# A minibinder against a DUF960 domain-containing protein

The target was a DUF960 domain-containing protein from Bacillota.

Target sequence: MFNKTSNRYMTRSIAKEIHPEIAMRLWNLIDERKMEEDELDYLQVFELFIEDGKQLVLHRQEQPSYSKQWLIELKHTVPIPSTIWCIDDGQSQMMLFPTDY

Starting binder: MKKKYLLFSWNKYMKRVKKLAKKLGISEKNIYELYIFALEENKDIIANAPDAEEFVISDEDLERSVKEFKKKLKKQ

Computed backbone of the complex, before any changes:
Amino acid sequence: MFNKTSNRYMTRSIAKEIHPEIAMRLWNLIDERKMEEDELDYLQVFELFIEDGKQLVLHRQEQPSYSKQWLIELKHTVPIPSTIWCIDDGQSQMMLFPTDY
Amino acid sequence: MKKKYLLFSWNKYMKRVKKLAKKLGISEKNIYELYIFALEENKDIIANAPDAEEFVISDEDLERSVKEFKKKLKKQ
Repeated sequence: MFNKTSNRYMTRSIAKEIHPEIAMRLWNLIDERKMEEDELDYLQVFELFIEDGKQLVLHRQEQPSYSKQWLIELKHTVPIPSTIWCIDDGQSQMMLFPTDY
Repeated sequence: MKKKYLLFSWNKYMKRVKKLAKKLGISEKNIYELYIFALEENKDIIANAPDAEEFVISDEDLERSVKEFKKKLKKQ
């Protein structure tokens, strides 16, 4: 799941609403998990919050259960509240909002 | 049923930017910032792309963005 060599795409909603700095950071979090040799679920969930002017990111998956928080200082945009998914369907990977599904 | 949404490949984008960075002498330490910069420069084009099988930034637009980034590095 989430092999870096597989095609990664985004929905139009993501392209319109999510700044590249945030989107790239989310893909990087997945890649860091993959390098740690932990099993990745087909669905990666990112809950984004604003904490003291910084981007708080809660990265989680269901199976195996995983949850970790990151407090990120953004340099090219402002923090936003959002929920974002990355899904691997076995052929490609997609970044999308839950409402895109 | 296929979802109707923009198909922008991150993999192709990053590979093309890396190739241009090497060609133009931009050090690998700047590659992450260059990825962000070039996407920002082309955000409106990407957001307004027609629904299609796959959208790519034109060679002209991408080269322009990478050259502009290089100019900004020299003004630091």

All structures and changes in binding were predicted by computation, and none was confirmed by measurement.

## The two helices and the loop beside target R12

The first mutant was W10L+L39M. In the binder's first helix, W10 lay against target R8, Y9, M10, A23, M24 and W27, while in its second helix, L39 touched target P20. The result was a tighter predicted binder than the starting design.

L10 kept only the contact with target R8, including a backbone hydrogen bond, and M39 stayed on P20. Elsewhere, binder L6 gained a backbone bond to target M10, and binder S9 a hydrogen bond to target N7. Perhaps the smaller leucine let that loop settle. This mutant became the template, the design on which further mutations were made.

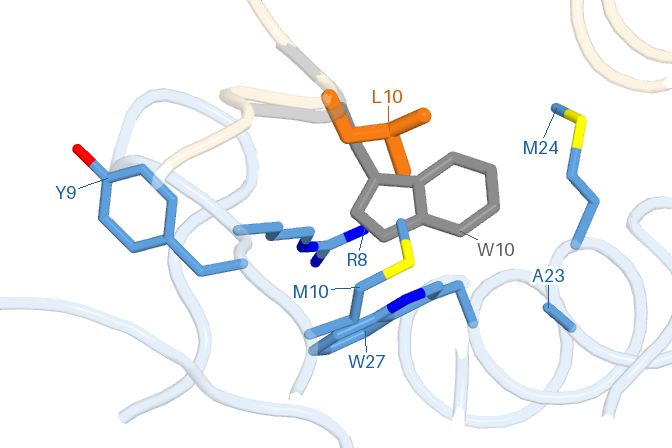
W10L, with the old side chain gray, the new one orange, and target R8, Y9, M10, A23, M24 and W27 blue. The close-ups each come from a single predicted structure, whose polar contacts are dashed; the discussion ignores those that don't recur across predictions.

Next came A49L+D51Y, in a binder loop where the A49 backbone and the D51 carboxylate both held target R12. This sequence was predicted to bind far more loosely. L49 kept the backbone bond, but Y51 hardly reached the arginine, which made the lost salt bridge the likelier cause.

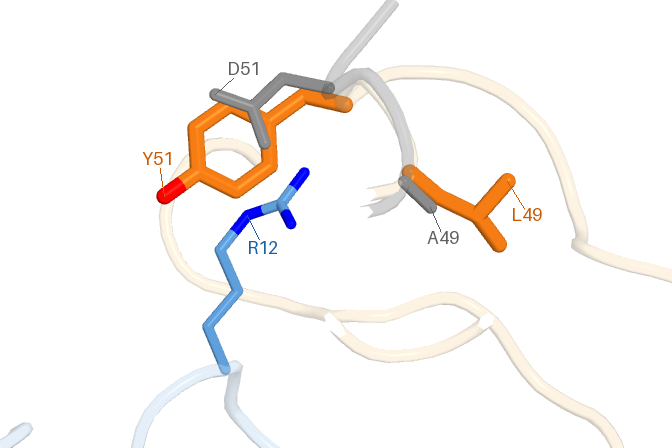
A49L+D51Y beside target R12.

I36H+M39V changed the second helix, where I36 rested against target E21 and H76, and M39 against P20. In the model, it behaved as a severely compromised binder. The pose shifted: H36 sat against target H19 and P20, V39 only grazed A15, and the backbone bond to target M10 passed from binder L6 to F8. Sizeable nonpolar side chains may have been needed to seat this helix.

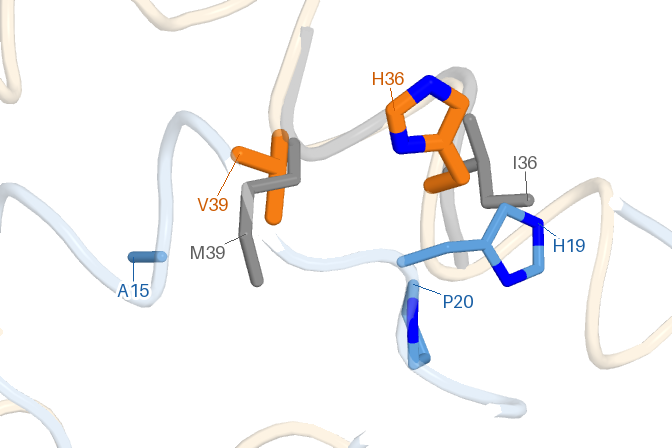
I36H+M39V near target A15, H19 and P20, with the old binder laid onto the new pose.

In Y5W+K43Y, the old Y5 had touched target T11 and M94, and K43 had lain along target K16, bonding to its backbone. Predicted binding was much worse than the template's. W5 kept M94 but lost T11, while Y43 bonded to the backbone of both target A15 and K16. With gains alongside that loss, the contacts did not explain so large a drop.

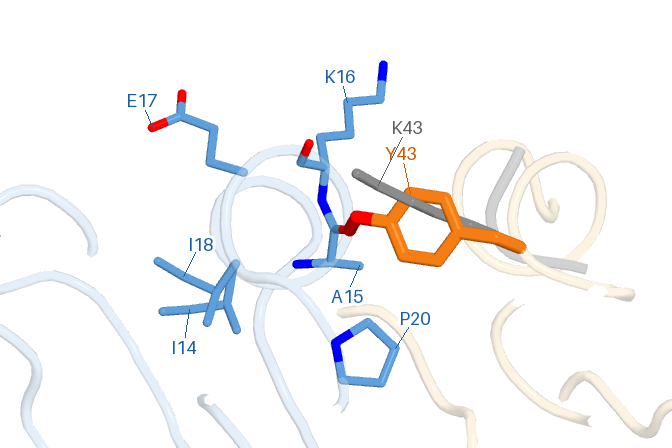
K43Y with target A15, K16 and their neighbours.

L10Q+I36S put polar residues where L10 had met target R8 and I36 had met E21 and H76. In silico, affinity declined sharply. Q10 found a hydrogen bond to target W27, but S36 merely brushed P20, and binder L6 lost its hold on target M10. One new polar bond probably could not repay the lost packing.

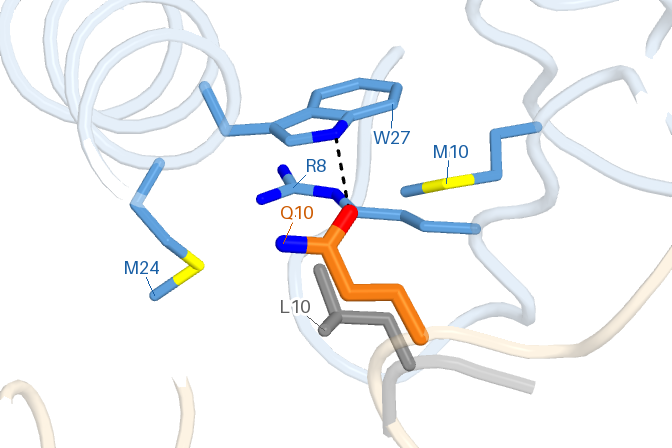
L10Q among target R8, M10, M24 and W27.

## The N-terminal loop and the start of the first helix

S9L+N11E+E33W+K43V replaced a set of hydrogen-bonding residues. S9 had bonded to target N7, N11 to the backbone of target K4, S6 and R8, E33 to target H76, and K43 to the backbone of target K16. Set against the template, its computed binding was far inferior. The binder could not be placed reliably, so no single mutation could be blamed, though removing so many polar partners together may have been too much.

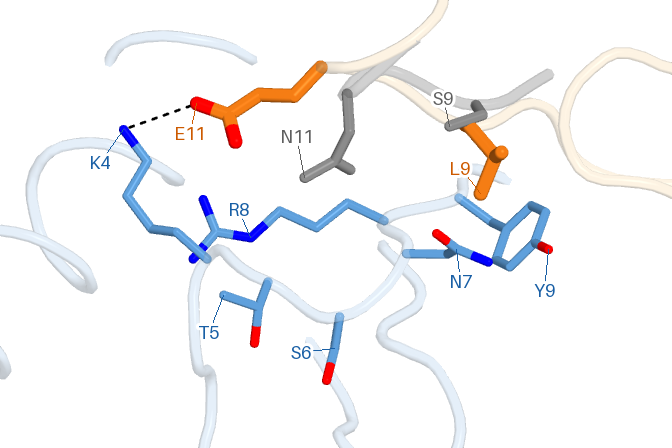
N11E and S9L beside target residues K4 through Y9.

Then came K4Y+L7K+N11L+M14L. Binder K4 had only skimmed target T11, R12 and D100, L7 had skimmed Y9, and M14 had no steady partner, whereas N11 bonded to the target backbone at K4, S6 and R8. The resulting binder was predicted to be tighter than the template.

L11 traded those bonds for packing against target T5 and S6, and the other new side chains made little or no contact. Binder M1 also reached target M94, and L6 reached T11. The added packing may have helped, but no mutation could take sole credit. This became the template.

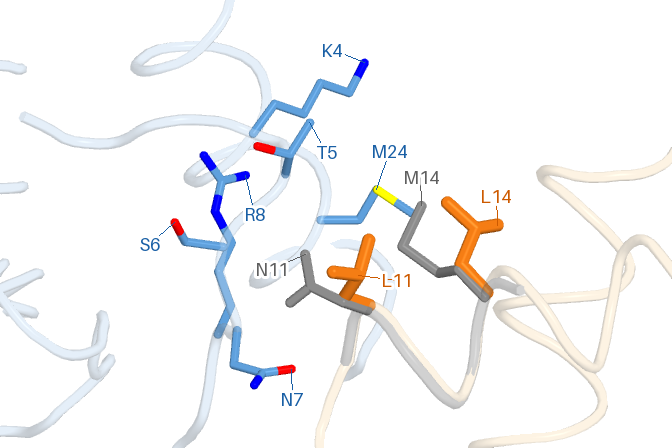
N11L and M14L with target K4 through R8 and M24.

L6A+L11N altered L6, which bonded to the backbone of target M10 and leaned on T11 and R12, and L11, which lay against target T5 and S6. The sequence was predicted to bind much more loosely. N11 recovered bonds to the backbone of target S6 and R8, but A6 moved its backbone bond from M10 to R12. That suggested a loop that slipped without a bulky side chain to hold it.

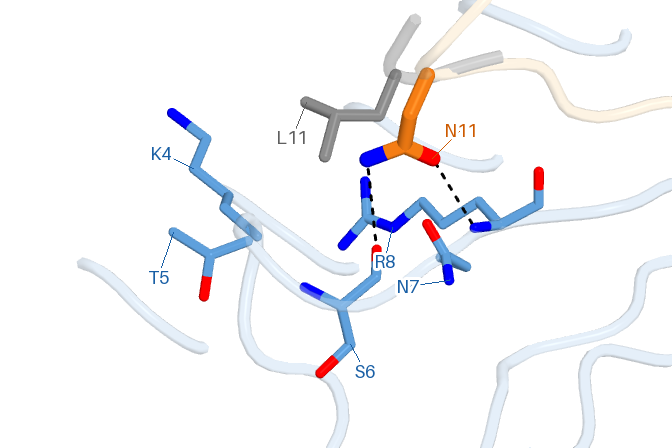
L11N beside target K4, T5, S6, N7 and R8.

L6S+L10W changed that same L6, next to target M10, T11 and R12, along with L10, next to target R8. It behaved as a compromised binder in the model. Binder S6 also switched its backbone bond to target R12, while W10 regained target M10, M24 and W27. The tryptophan's wider reach apparently did not make up for the altered loop.

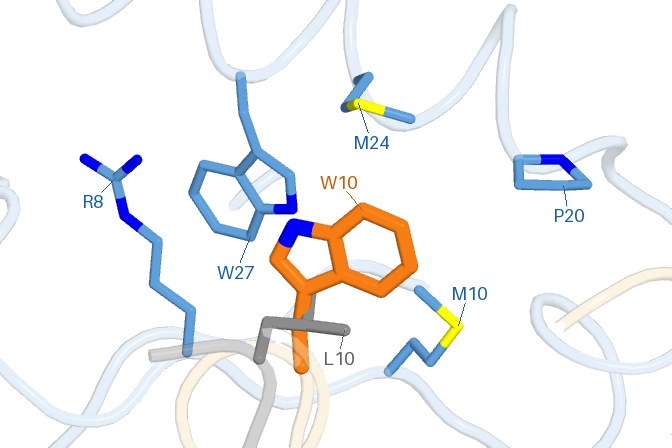
L10W among target R8, M10, P20, M24 and W27.

L10V+L11D replaced the leucines that touched target R8 and target T5 and S6, respectively. Modelled binding was far worse than the template's. D11 made a salt bridge with target K4, but V10 lost the backbone bond to R8. Valine branches close to the backbone and suits helices less well than leucine, so it may have disturbed the helix's first turn, although the aspartate could have shared the blame.

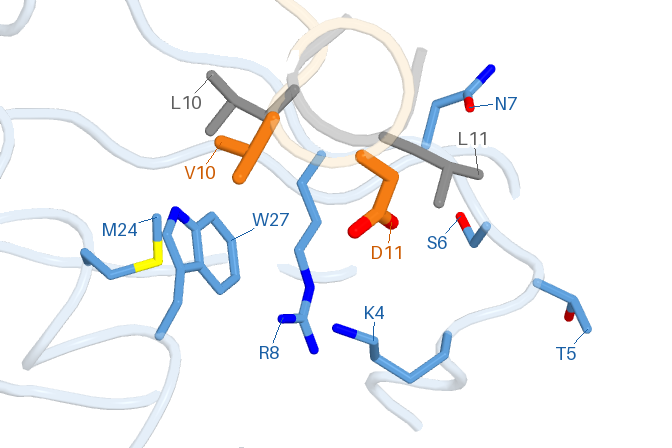
L10V+L11D with target K4 through R8, M24 and W27.

L6I+L11N returned to the leucine beside target M10, T11 and R12 and the one beside target T5 and S6. In silico, affinity was on par with the template, which was kept. I6 preserved the backbone bond to target M10, and N11 bonded to the backbone of target K4, S6 and R8.

Here we had a clean comparison, because this mutant differed from L6A+L11N only at position 6. Isoleucine fared far better than alanine, probably because its bulk kept the loop aligned.

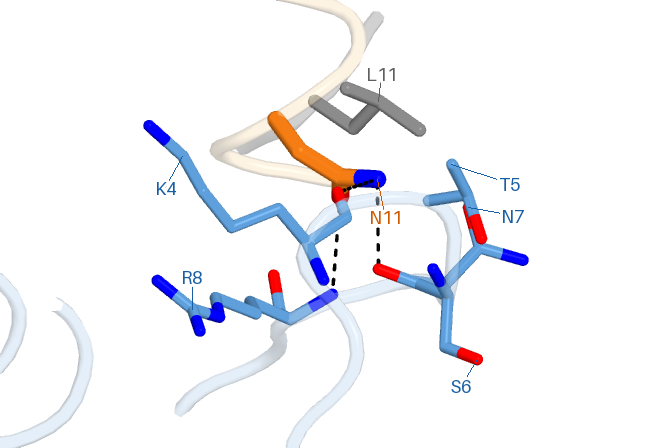
L11N with the target stretch from K4 to R8.

## The loop along target N7 to R12 and the helix facing H19

L6F+L10S+E33F+E40M spanned both regions. L6 and L10 had bonded to the backbone of target M10 and R8, E33 had bonded to target H76, and E40 had only brushed H19 and P20. Against the template, predicted binding was greatly inferior. No dependable placement emerged, so there were no new contacts to explain why.

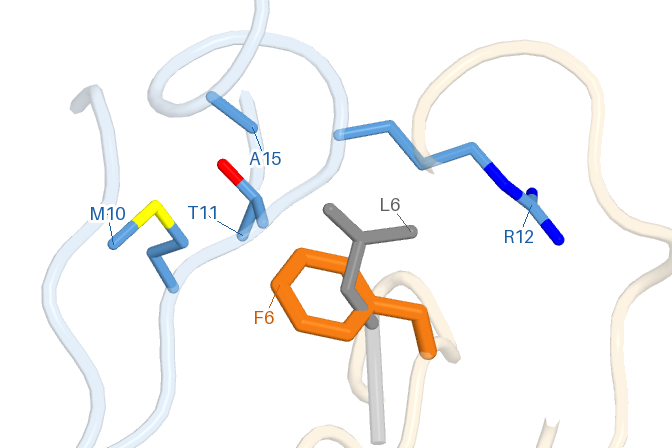
L6F near target M10, T11, R12 and A15.

In S9D+E40M, the old S9 had bonded to target N7 and touched Y9, while E40 had made glancing contact with target H19 and P20. The result was a tighter predicted binder than the template.

D9 kept those partners and added a hydrogen bond to the backbone of target R8, while M40 settled against H19 and P20. Binder L11 moved onto target K4 and R8. A carboxylate is a good acceptor for a backbone amide, and methionine's flexible chain fits well against rings, so either mutation could have helped. Both were carried forward in the new template.

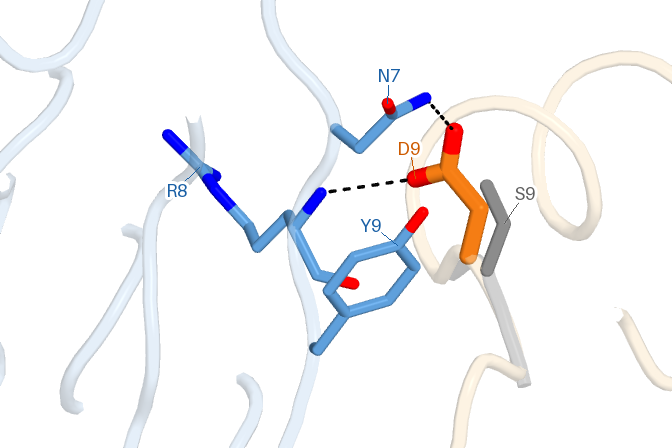
S9D beside target N7, R8 and Y9.

Y4N+D9Y+E33S+N48Y came next. In this template, Y4 bonded to the backbone of target R12, D9 engaged target N7, R8 and Y9, E33 held target K75 and H76, and N48 grazed R12 and K16. The sequence was expected to bind far more loosely. Its position on the target was uncertain, so the loss of the carboxylates at 9 and 33 remained only a plausible explanation.

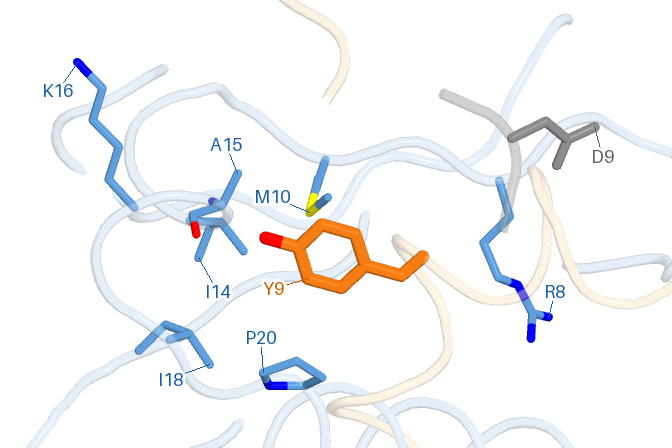
D9Y, with the mutant laid onto the earlier design's pose, and target R8, M10, I14, A15, K16, I18 and P20.

L11E+A49D added acids where L11 had rested on target K4 and R8 and the A49 backbone had bonded to target R12. It behaved as a badly compromised binder in the prediction. D49 kept its bond, but E11 scarcely met target K4 and T5, and binder D9 lost its contacts with target R8 and Y9. Despite the positive charges nearby, glutamate seemed to offer neither leucine's packing nor asparagine's bonds to the backbone.

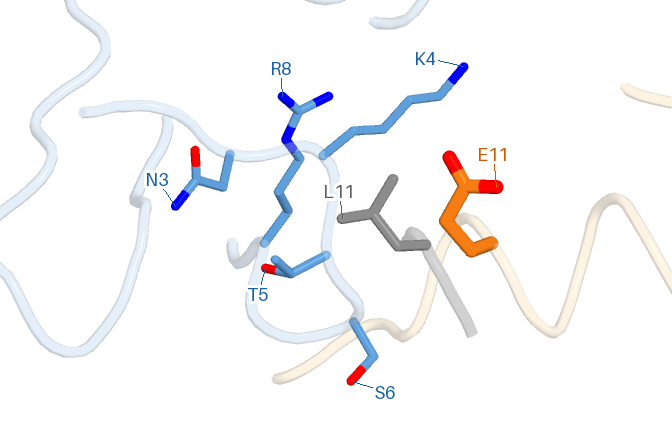
L11E near target N3, K4, T5, S6 and R8.

D9N+L10W changed neighbours that both bonded to the backbone of target R8, with D9 also touching N7 and Y9. Computed binding was much worse than the template's. N9 kept target N7 and Y9 but lost the R8 bond. W10 reached target M24 and W27, yet binder Y4 let go of target R12, and Y5 of target Y9. The lost charge, the larger ring or both may have loosened the loop.

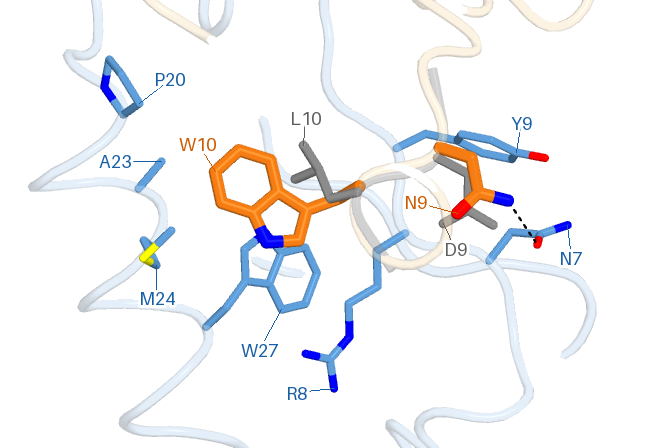
D9N+L10W with target N7, R8, Y9, P20, A23, M24 and W27.

L6A+M40E replaced L6, which lay against target M10 and R12, and M40, which lay against target H19 and P20. In silico, affinity declined steeply. This time A6 kept the backbone bond to M10, but it lost the packing. E40 bonded to target H19 and gave up P20, and binder D9 and K43 lost their bonds to the target backbone. Reduced nonpolar contact at either site was a likely cause.

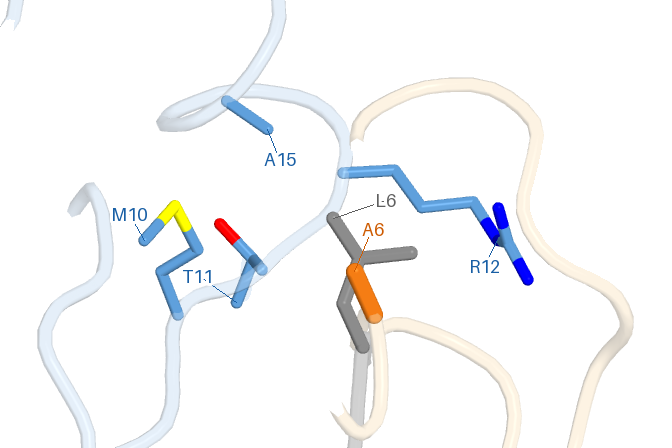
L6A beside target M10, T11, R12 and A15.

## The whole interface

The best design was the template carrying K4Y+L7K+S9D+W10L+N11L+M14L+L39M+E40M. It had a confidently modelled interface and was predicted to bind far better than the starting binder.

Final binder: MKKYYLKFDLLKYLKRVKKLAKKLGISEKNIYELYIFAMMENKDIIANAPDAEEFVISDEDLERSVKEFKKKLKKQ

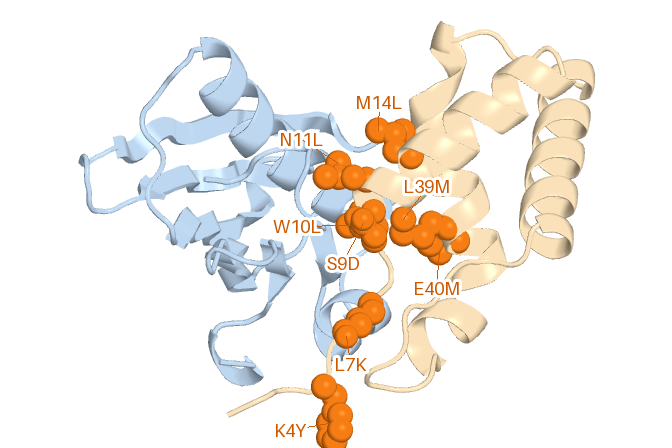
The final complex, with the target pale blue, the binder pale orange, and side chains that differ from the start as orange spheres.

So what did this target want? First, the predictions favored a binder backbone running along the target's own, with positions 4, 6 and 10 bonded to target R12, M10 and R8. That went with leucine or isoleucine at 6, aspartate at 9, leucine at 10, and leucine or asparagine at 11. Second, they favored a nonpolar helix face, with Y32, Y35, I36, M39 and M40 covering target H19, P20, E21 and M24. Third, they favored keeping the surrounding polar links: binder E33 to target K75 and H76, K43 to target K16, and D51 and the backbones of A47 and A49 to target R12.

The predictions went against mutants with small residues at 6, acids at 11, polar residues at 36, tyrosine in place of the acid at 51, or any tested replacement for leucine at 10, even a tryptophan that touched more of the target. Since mutations always came in groups, most of these preferences were inferences, and the most direct evidence was for a bulky aliphatic side chain at position 6.